Mutating a minibinder against methylated-DNA--protein-cysteine methyltransferase

The binder covers a surface built mostly from loops, with short pieces of helix alongside, on a bacterial methylated-DNA--protein-cysteine methyltransferase. An extended stretch of exposed backbone runs through this patch, flanked by nonpolar side chains and a rim of charged ones. All structures and changes in binding described here are computed predictions, and none has been measured.

Target sequence: MIKYSMETICIQHYQSPCGDLILGSYGHQLCMCDWVHKERKEIIDMGLQKRLCSSYEIALSPVLKETIAQLDEYFSHKRETFDIPLLMAGTEFQQTVWGELLNIPYGTTISYATLARRIGNPKAVRAVARANGANPISILVPCHRVIGSDNTLTGYGGGLDKKEFLLRHEMSLPV

Starting binder sequence: MEYKERFKTSEEAEAAAREVREELREAGAPDAIIILNEEDDGTYLLKVRNPEVDENGRLLRLLQ

Backbone model:
């Protein structure tokens, strides 16, 4: 059967209180929500295009429009959980780690060791940390809610300032 | 001092975490970090890092 997955990856920028994000969708699913980073942009873009066998198009897909609305609500303290279909493009191990992240409650954190235990591989803490940092869908797949075993903010792909902002945001009331 | 409380089930721990989060948010403690870890014995340990706590490790929401 010939694949009809010659869909483009629709992309859109989103301005958040703690930095700019680039959102990407493939079909009806969100596949990217990543911090705009001058040095990393080309590498991230190419990796996703190869995994999905697709190219980018600047467009506002229905799922991107909904994602923007839910991010607005999240940053306005009117939403704690997201209701967006996700396409977490990665290895099976990565998908297992990222899927477990979705179970971490808003305003709560777990250690990398606990995350490794939750995926049934308690000895794979370093591999789990690497998978957590490779998360292509920031915020909605809450990799910022995982901390070091010494309770420090370590290992965040968007930078520690973003991780600190998100954790403070989730602990804050609207001003 | 550090707030800690142990629970037998994930459901109990998550409910406690939500209550603690609301108390910390109302107290204006945005630097506090709620940590919910599964322990080797299958219990759940709820901790709060960098909170305002009393000498017994209880949250100071009711005390200020």
């Amino acid at each position: 059967m010939i694949k009809y997955s010659m869909e483009t990856i629709c992309i859109q920028h989103y301005q958040s209180p703690c930095g700019d994000l680039i959102l990407g969708s493939y079909g009806h699913q969100l596949c990217m929500c990543d911090w705009v980073h001058k040095e990393r942009k080309e590498i991230i873009d190419m990796g996703l295009q190869k995994r999905l066998c697709s190219s980018y198009e600047i467009a506002l897909s229905p799922v991107l429009k909904e994602t923007i609305a839910q991010l607005d609500e999240y940053f306005s303290h009117k939403r704690e959980t997201f209701d967006i279909p996700l396409l977490m493009a990665g290895t099976e191990f990565q998908q297992t780690v990222w899927g477990e992240l979705l179970n971490i409650p808003y305003g709560t954190t777990i250690s990398y060791a606990t995350l490794a235990r939750r995926i049934g591989n308690p000895k794979a803490v370093r591999a789990v940390a690497r998978a957590n940092g490779a998360n292509p869908i920031s915020i909605l797949v809450p990799c910022h809610r995982v901390i070091g075993s010494d309770n420090t903010l370590t290992g965040y792909g968007g930078g520690l300032d973003k991780k600190e902002f998100l954790l403070r945001h989730e602990m804050s009331l609207p001003v | 001092m550090e707030y800690k409380e142990r629970f037998k089930t994930s459901e109990e721990a998550e409910a406690a975490a939500r209550e603690v989060r609301e108390e910390l948010r109302e107290a204006g403690a945005p630097d506090a970090i709620i940590i919910l870890n599964e322990e080797d014995d299958g219990t759940y340990l709820l901790k709060v890092r960098n909170p305002e706590v009393d000498e017994n490790g209880r949250l100071l929401r009711l005390l200020q």

The binder has 64 residues, and every residue mentioned with a higher number belongs to the target. At the start, the binder's second strand pairs with the backbone of target Thr109 through Ile34 and Leu36, and Asn37 hydrogen bonds to Ser111 and Thr114. The binder's first helix gathers Arg21, Leu24 and Arg25 around target Met171, with both arginines forming salt bridges to Glu80. Each trial mutates the running best and is compared with it.

Trial 1 makes P30V, and the variant is predicted to bind much more tightly. In this binder loop, proline only grazes target Arg168, Met171 and Ser172, whereas valine settles against Arg168 and Ser172. The branched side chain probably fits the surface better, and removing the proline ring may also free the loop's backbone. This becomes the running best.

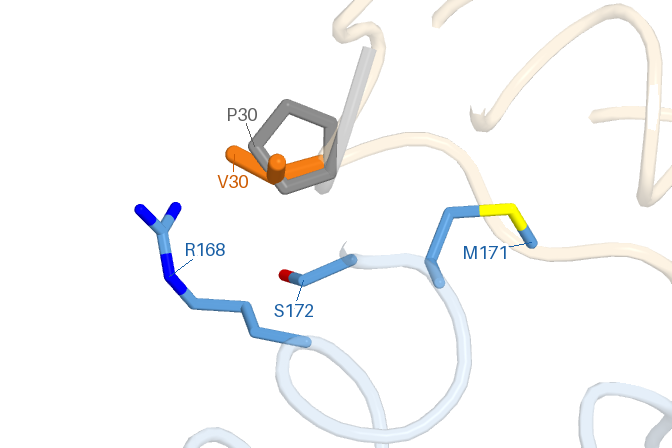
P30V beside target Arg168, Met171 and Ser172, with the old side chain in gray, the new one in orange and target residues in blue. Dashes in these pictures mark polar contacts in a single prediction; a bond that most other predictions lack is treated as absent in the text.

Trial 2, I35T/L36V, is predicted to be harmful. On the second strand, Ile35 lies against target Ile147 and Asn151; threonine instead hydrogen bonds to Thr109 and touches Ile110. Val36 keeps the backbone pairing but loses leucine's contact with Thr108. Reduced nonpolar packing is a plausible cost, though this trial cannot divide it between the mutations. The pair is set aside.

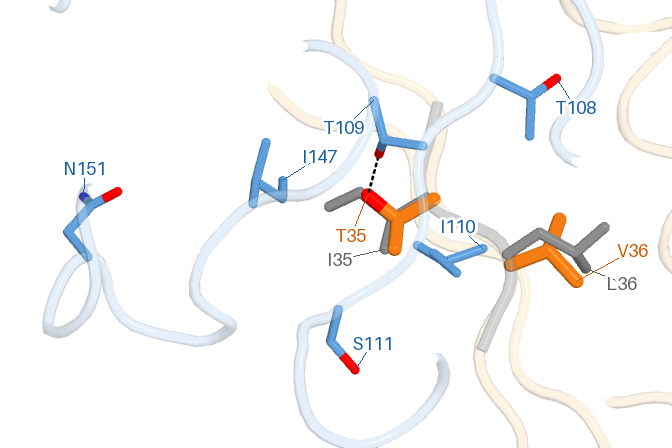
I35T/L36V with target Thr108, Thr109, Ile110, Ile147 and Asn151.

In trial 3, L36F/K47R/R49Q is predicted to bind more weakly. Phe36 keeps the backbone pairing and leans on target Ile110 in place of Thr108. On the third strand, Arg47 gains a hydrogen bond to target Asn151, but Gln49 gives up arginine's packing against that residue and the bond to its backbone. Binder Ile35 also leaves Asn151. The exchange may be a net loss, and none of it is kept.

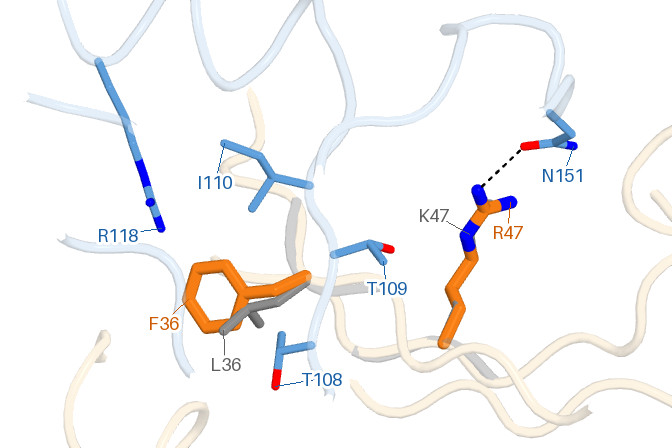
L36F and K47R with target Thr108, Thr109, Ile110, Arg118 and Asn151.

Trial 4 combines E26A/V30P/A32G and is predicted to be very harmful. The variant cannot be placed reliably on the target, so there are no new contacts to read. Binder Glu26 and Ala32 only brush the target in the running best, which makes the reversal of trial 1 the leading suspect, although glycine could also loosen the loop. The running best stands.

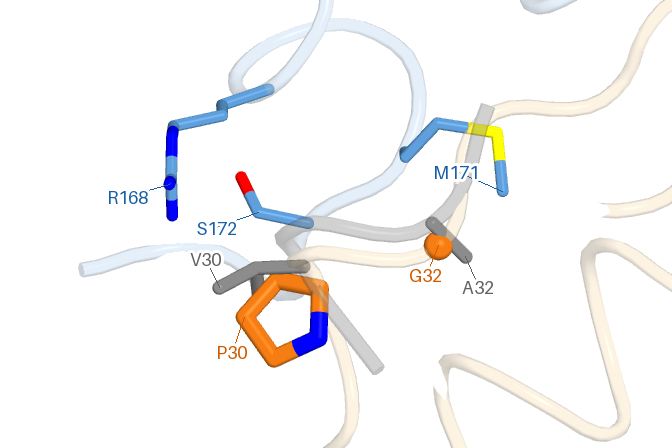
V30P and A32G near target Arg168, Met171 and Ser172.

I34V, in trial 5, is predicted to be harmless, leaving binding about the same. The shorter strand residue loses contact with target Thr108 but retains Met171 and the backbone hydrogen bonds to Thr109. Isoleucine's extra carbon therefore seems dispensable. With no clear gain, Ile34 stays.

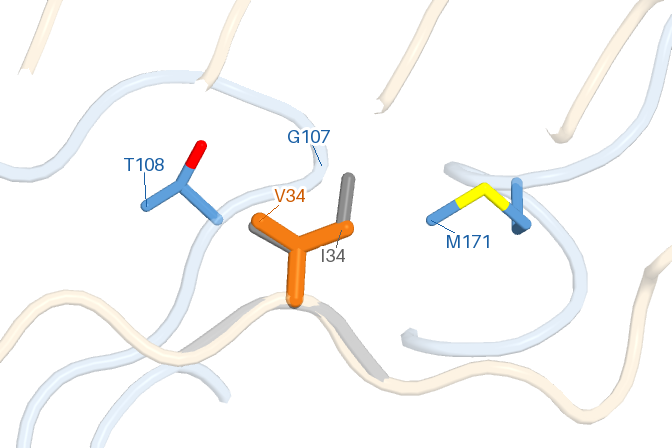
I34V with target Gly107, Thr108 and Met171.

Trial 6 introduces A32Q/I35V, which is predicted to bind much more weakly. Gln32 skims target Met171 as alanine does, and Val35 holds Ile147 but loses Asn151. The whole binder shifts: Leu59 and Leu62 find new contacts, while Val30 leaves target Arg168 and Arg49 loses its bond to the Asn151 backbone. Either a bulkier loop or a smaller strand residue could drive the shift. Neither is carried forward.

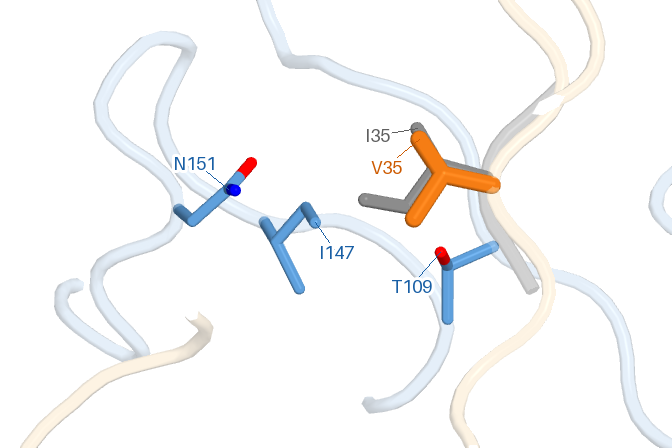
I35V with target Thr109, Ile147 and Asn151.

Trial 7 makes I35L alone, and it is predicted to be harmful. Leucine still touches target Ile147 but trades Asn151 for Thr109 and Ile110, and binder Arg49 again loses its hydrogen bond to Asn151. Because leucine and isoleucine are equally large and both nonpolar, shape appears to matter here, perhaps along with isoleucine's greater preference for strands. Ile35 stays.

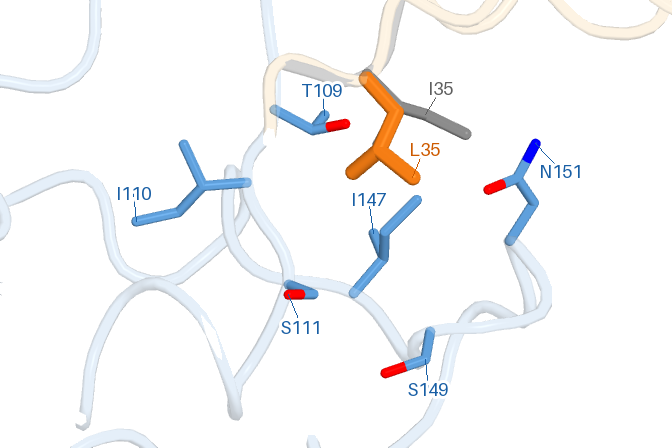
I35L among target Thr109, Ile110, Ile147 and Asn151.

With E14M/R21D, the design in trial 8 is predicted to bind far more weakly. No dependable bound arrangement emerges. In the running best's first helix, Glu14 rests on target Pro105, while Arg21 pairs with Glu80 and covers Tyr106, Gly107 and Met171. A short, negative aspartate would probably lose that packing and repel Glu80, though the effect of Met14 is not separated. Both are dropped.

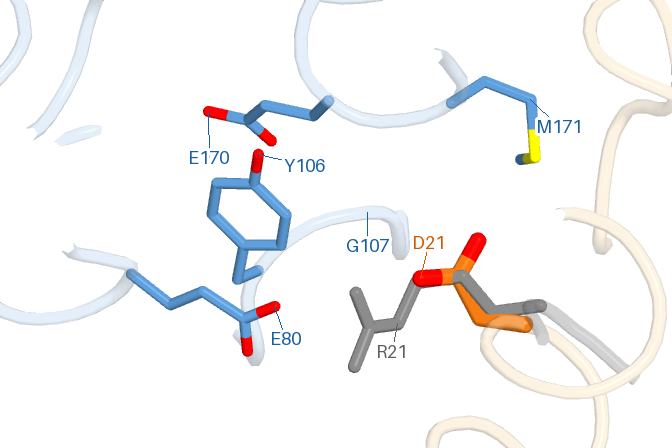
R21D, laid onto the earlier design's pose, with target Glu80, Tyr106, Gly107, Glu170 and Met171.

Trial 9, V30T/L36Y/N37I, is predicted to be strongly harmful. The binder's position becomes uncertain, so only the old contacts offer clues. Isoleucine cannot make side-chain hydrogen bonds to target Ser111 and Thr114 as Asn37 can, tyrosine adds bulk near Thr108, and threonine makes the loop contact more polar. Any of these could contribute, and the running best is unchanged.

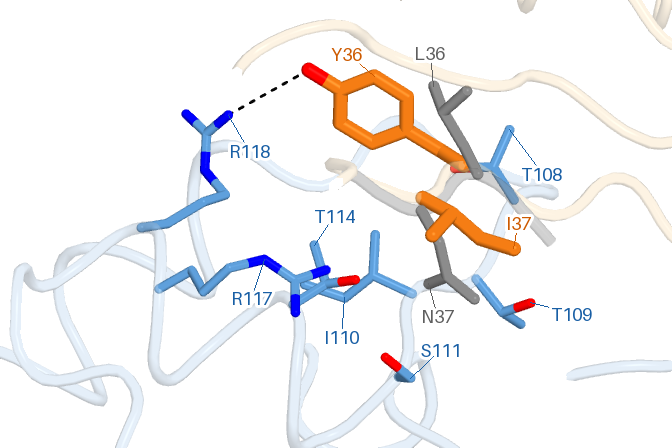
L36Y and N37I along target Thr108, Thr109, Ile110, Ser111 and Thr114.

Trial 10 pairs R21H/L36V and is predicted to bind more tightly. His21 gives up the salt bridge to target Glu80, keeps the packing against Tyr106, Gly107 and Met171, and adds a hydrogen bond to the Glu170 backbone. Val36 stays paired with Thr109 while losing Thr108. Elsewhere, binder Glu14 gains a salt bridge to Arg118, and Val30 leaves Arg168. A compact polar ring may suit position 21, but neither mutation is isolated. Both enter the running best, and this tolerance of Val36 points to Thr35 as the likelier problem in trial 2.

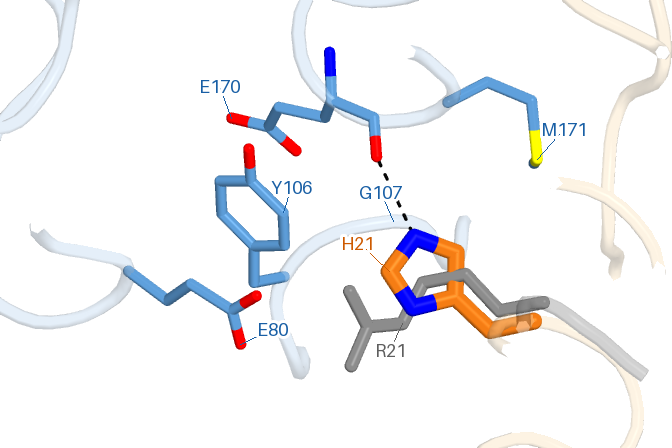
R21H with target Glu80, Tyr106, Gly107, Glu170 and Met171.

In trial 11, L60Y/R61S is predicted to leave binding about the same. Both positions lie in the binder's C-terminal loop and make no lasting contact with the target before or after, which probably explains the indifference. The mutations are not kept.

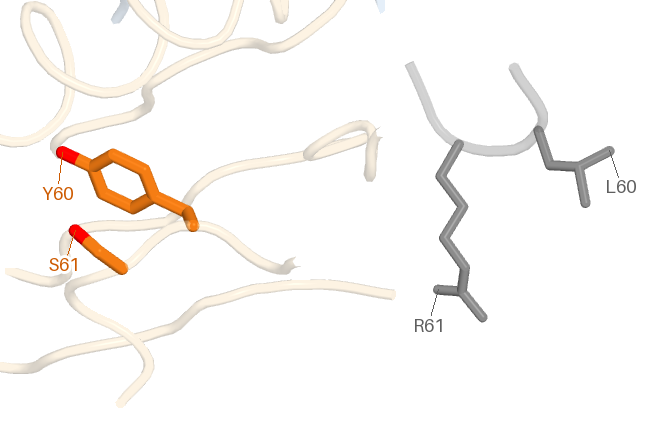
L60Y/R61S, with the old binder laid onto the new pose and no target residue close enough to draw.

H21I, the mutation in trial 12, is predicted to weaken binding. Isoleucine keeps target Gly107 and Met171 but loses Tyr106 and the hydrogen bond to Glu170, and binder Glu14 loses its salt bridge. Binder Arg25 takes over the Tyr106 and Glu170 contacts, apparently without making up the difference. Nonpolar bulk alone seems a poorer match here, and His21 stays.

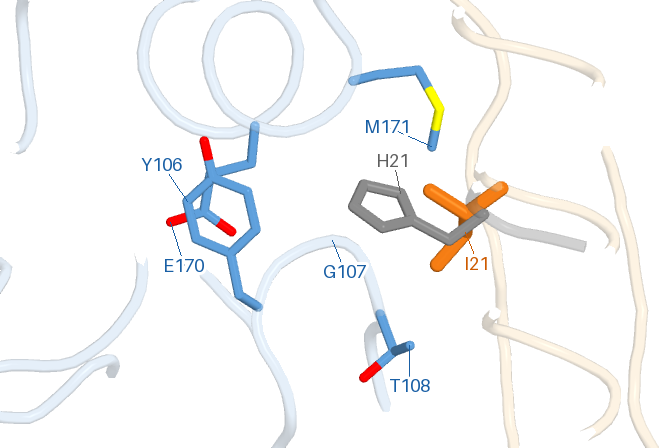
H21I with target Tyr106, Gly107, Thr108, Glu170 and Met171.

Trial 13 makes L60I, which is predicted to be harmless. Neither side chain engages the target steadily, and a new hydrogen bond from the backbone of binder Leu59 to target Glu164 brings no evident benefit. Leu60 is retained.

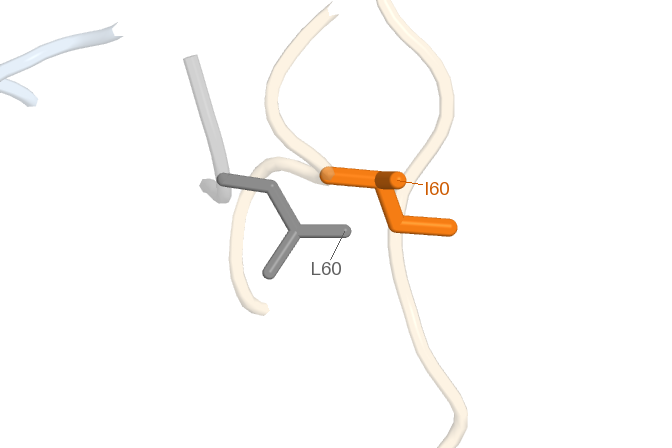
L60I, with the old binder laid onto the new pose and no target residue near enough to show.

Trial 14, R25E/I35A/L60R, is predicted to bind much more weakly. It yields no trustworthy placement on the target. Arg25 normally pairs with target Glu80 and lies against Met171 and Leu173, so glutamate would turn attraction into repulsion. Ala35 would also remove most of the side chain that meets Ile147. These seem likelier causes than the change at the so far tolerant position 60. All are discarded.

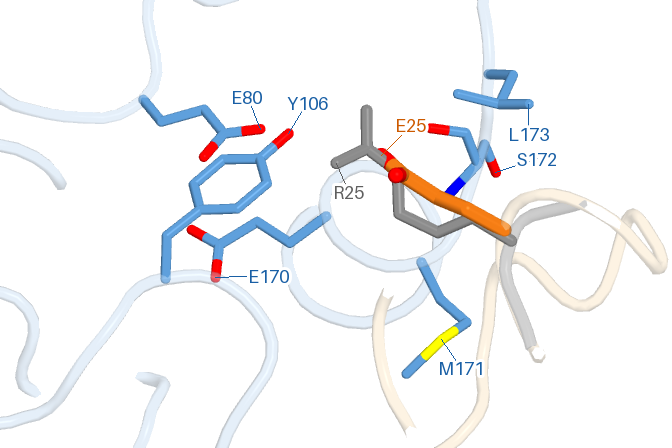
R25E, laid onto the earlier design's pose, with target Glu80, Met171, Ser172 and Leu173.

In trial 15, V30P on its own is predicted to be very harmful. The binder no longer has a well-defined position, which supports the reading of trial 4. In the current running best, Val30 rests only on target Ser172. That contact seems too modest to explain so large an effect, so proline's constraint on the loop may be the greater part. Val30 stays.

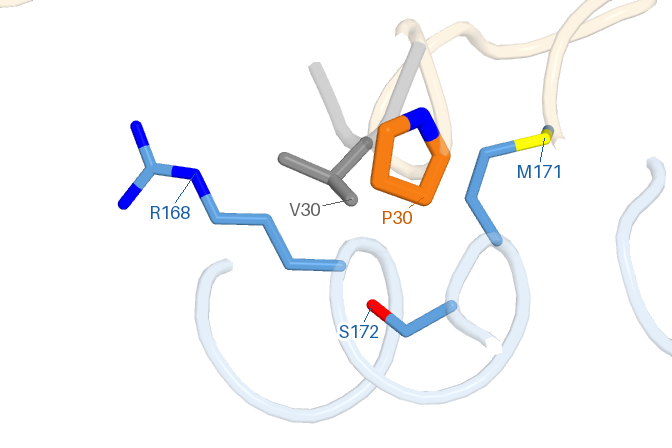
V30P, laid onto the earlier design's pose, beside target Arg168, Met171 and Ser172.

Trial 16 brings A29I/L63F/Q64N, and the result is predicted to bind far more weakly. Ile29 only grazes target Met171, like the alanine before it. At the previously unengaged tip of the binder, Phe63 lies against target Leu153, Leu160 and Glu164, Asn64 brushes Asp150 and Thr152, and Leu62 pairs with the Asn151 backbone. These added contacts do not explain the loss. The running best stands.

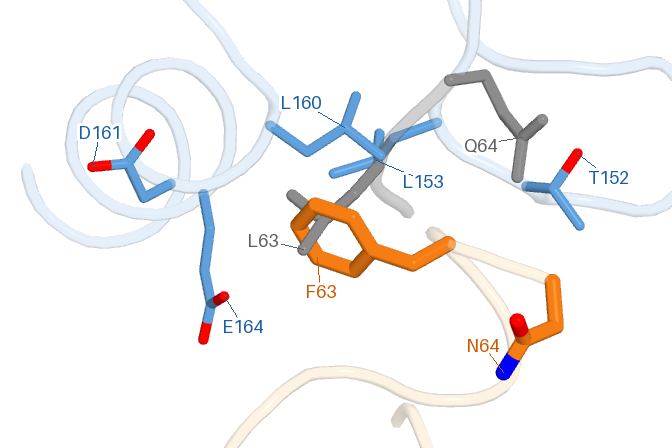
L63F and Q64N, with the old binder laid onto the new pose, near target Thr152, Leu153, Leu160 and Glu164.

For R58K, in trial 17, binding is predicted to stay about level. The swap preserves the positive charge at a loop position where neither residue holds a steady contact with the target. Arg58 remains.

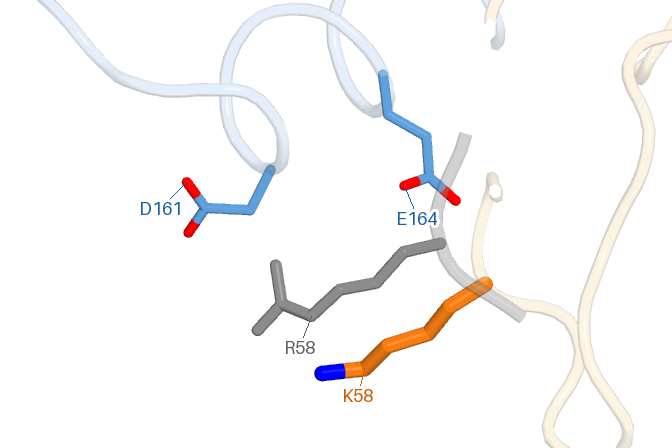
R58K with target Asp161 and Glu164.

Trial 18 combines S10Q/N37D/K47T and is predicted to be helpful. Asp37 preserves asparagine's hydrogen bonds to target Ser111 and Thr114 and also fits closely against Ser111. Gln10, in the first helix, just reaches target Arg118, while position 47 makes no steady contact before or after. A carboxylate may accept hydrogen bonds better here, close to the target's Arg117 and Arg118, and threonine may stabilize the third strand, but the credit cannot be assigned. All three are carried forward.

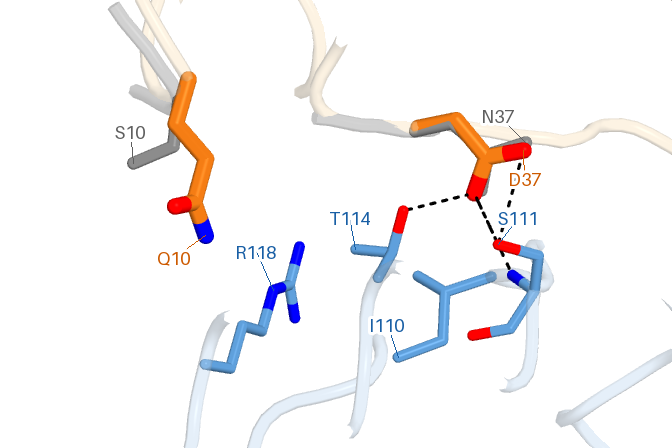
N37D and S10Q with target Ile110, Ser111, Thr114 and Arg118.

The overall best is the design from trial 18. It carries S10Q/R21H/P30V/L36V/N37D/K47T and is predicted to bind much more tightly than the start, with a confidently modelled interface.

Final binder sequence: MEYKERFKTQEEAEAAAREVHEELREAGAVDAIIIVDEEDDGTYLLTVRNPEVDENGRLLRLLQ

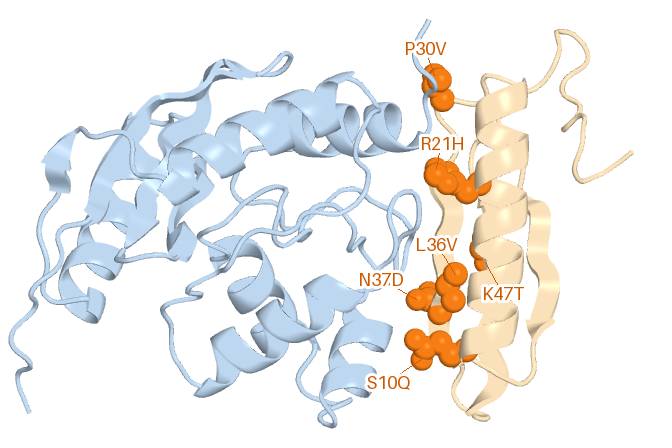
The whole final complex, with the target in pale blue, the binder in pale orange and the side chains that differ from the start as orange spheres.

The predictions favor a binder that pairs a strand with target Thr109 through positions 34 and 36. Isoleucine or valine serves at 34, and valine is sufficient at 36. Between them, position 35 does best as isoleucine, lying against target Ile110, Ile147 and Asn151. Position 37 appears to need a short hydrogen-bonding side chain for Ser111 and Thr114, with aspartate in the best design.

On the binder's helix, the favored arrangement surrounds target Met171 with His21, which both packs and hydrogen bonds, nonpolar Leu24, and Arg25, which also pairs with Glu80. In the following loop, valine at 30 gives the clearest predicted gain from a single mutation. Around the rim, binder Glu14, Asp31 and Asp40 meet target Arg118, Arg168 and Arg117, respectively, though none is tested alone.

The predictions argue against proline at 30, leucine at 35 and isoleucine at 21. With less certainty, because the mutations come in groups, they also disfavor acidic residues at 21 or 25, smaller residues at 35 and a nonpolar residue at 37. The substitutions tried at 58, 60 and 61 offer no advantage, and extra contacts from the binder's tail do not by themselves mean tighter predicted binding.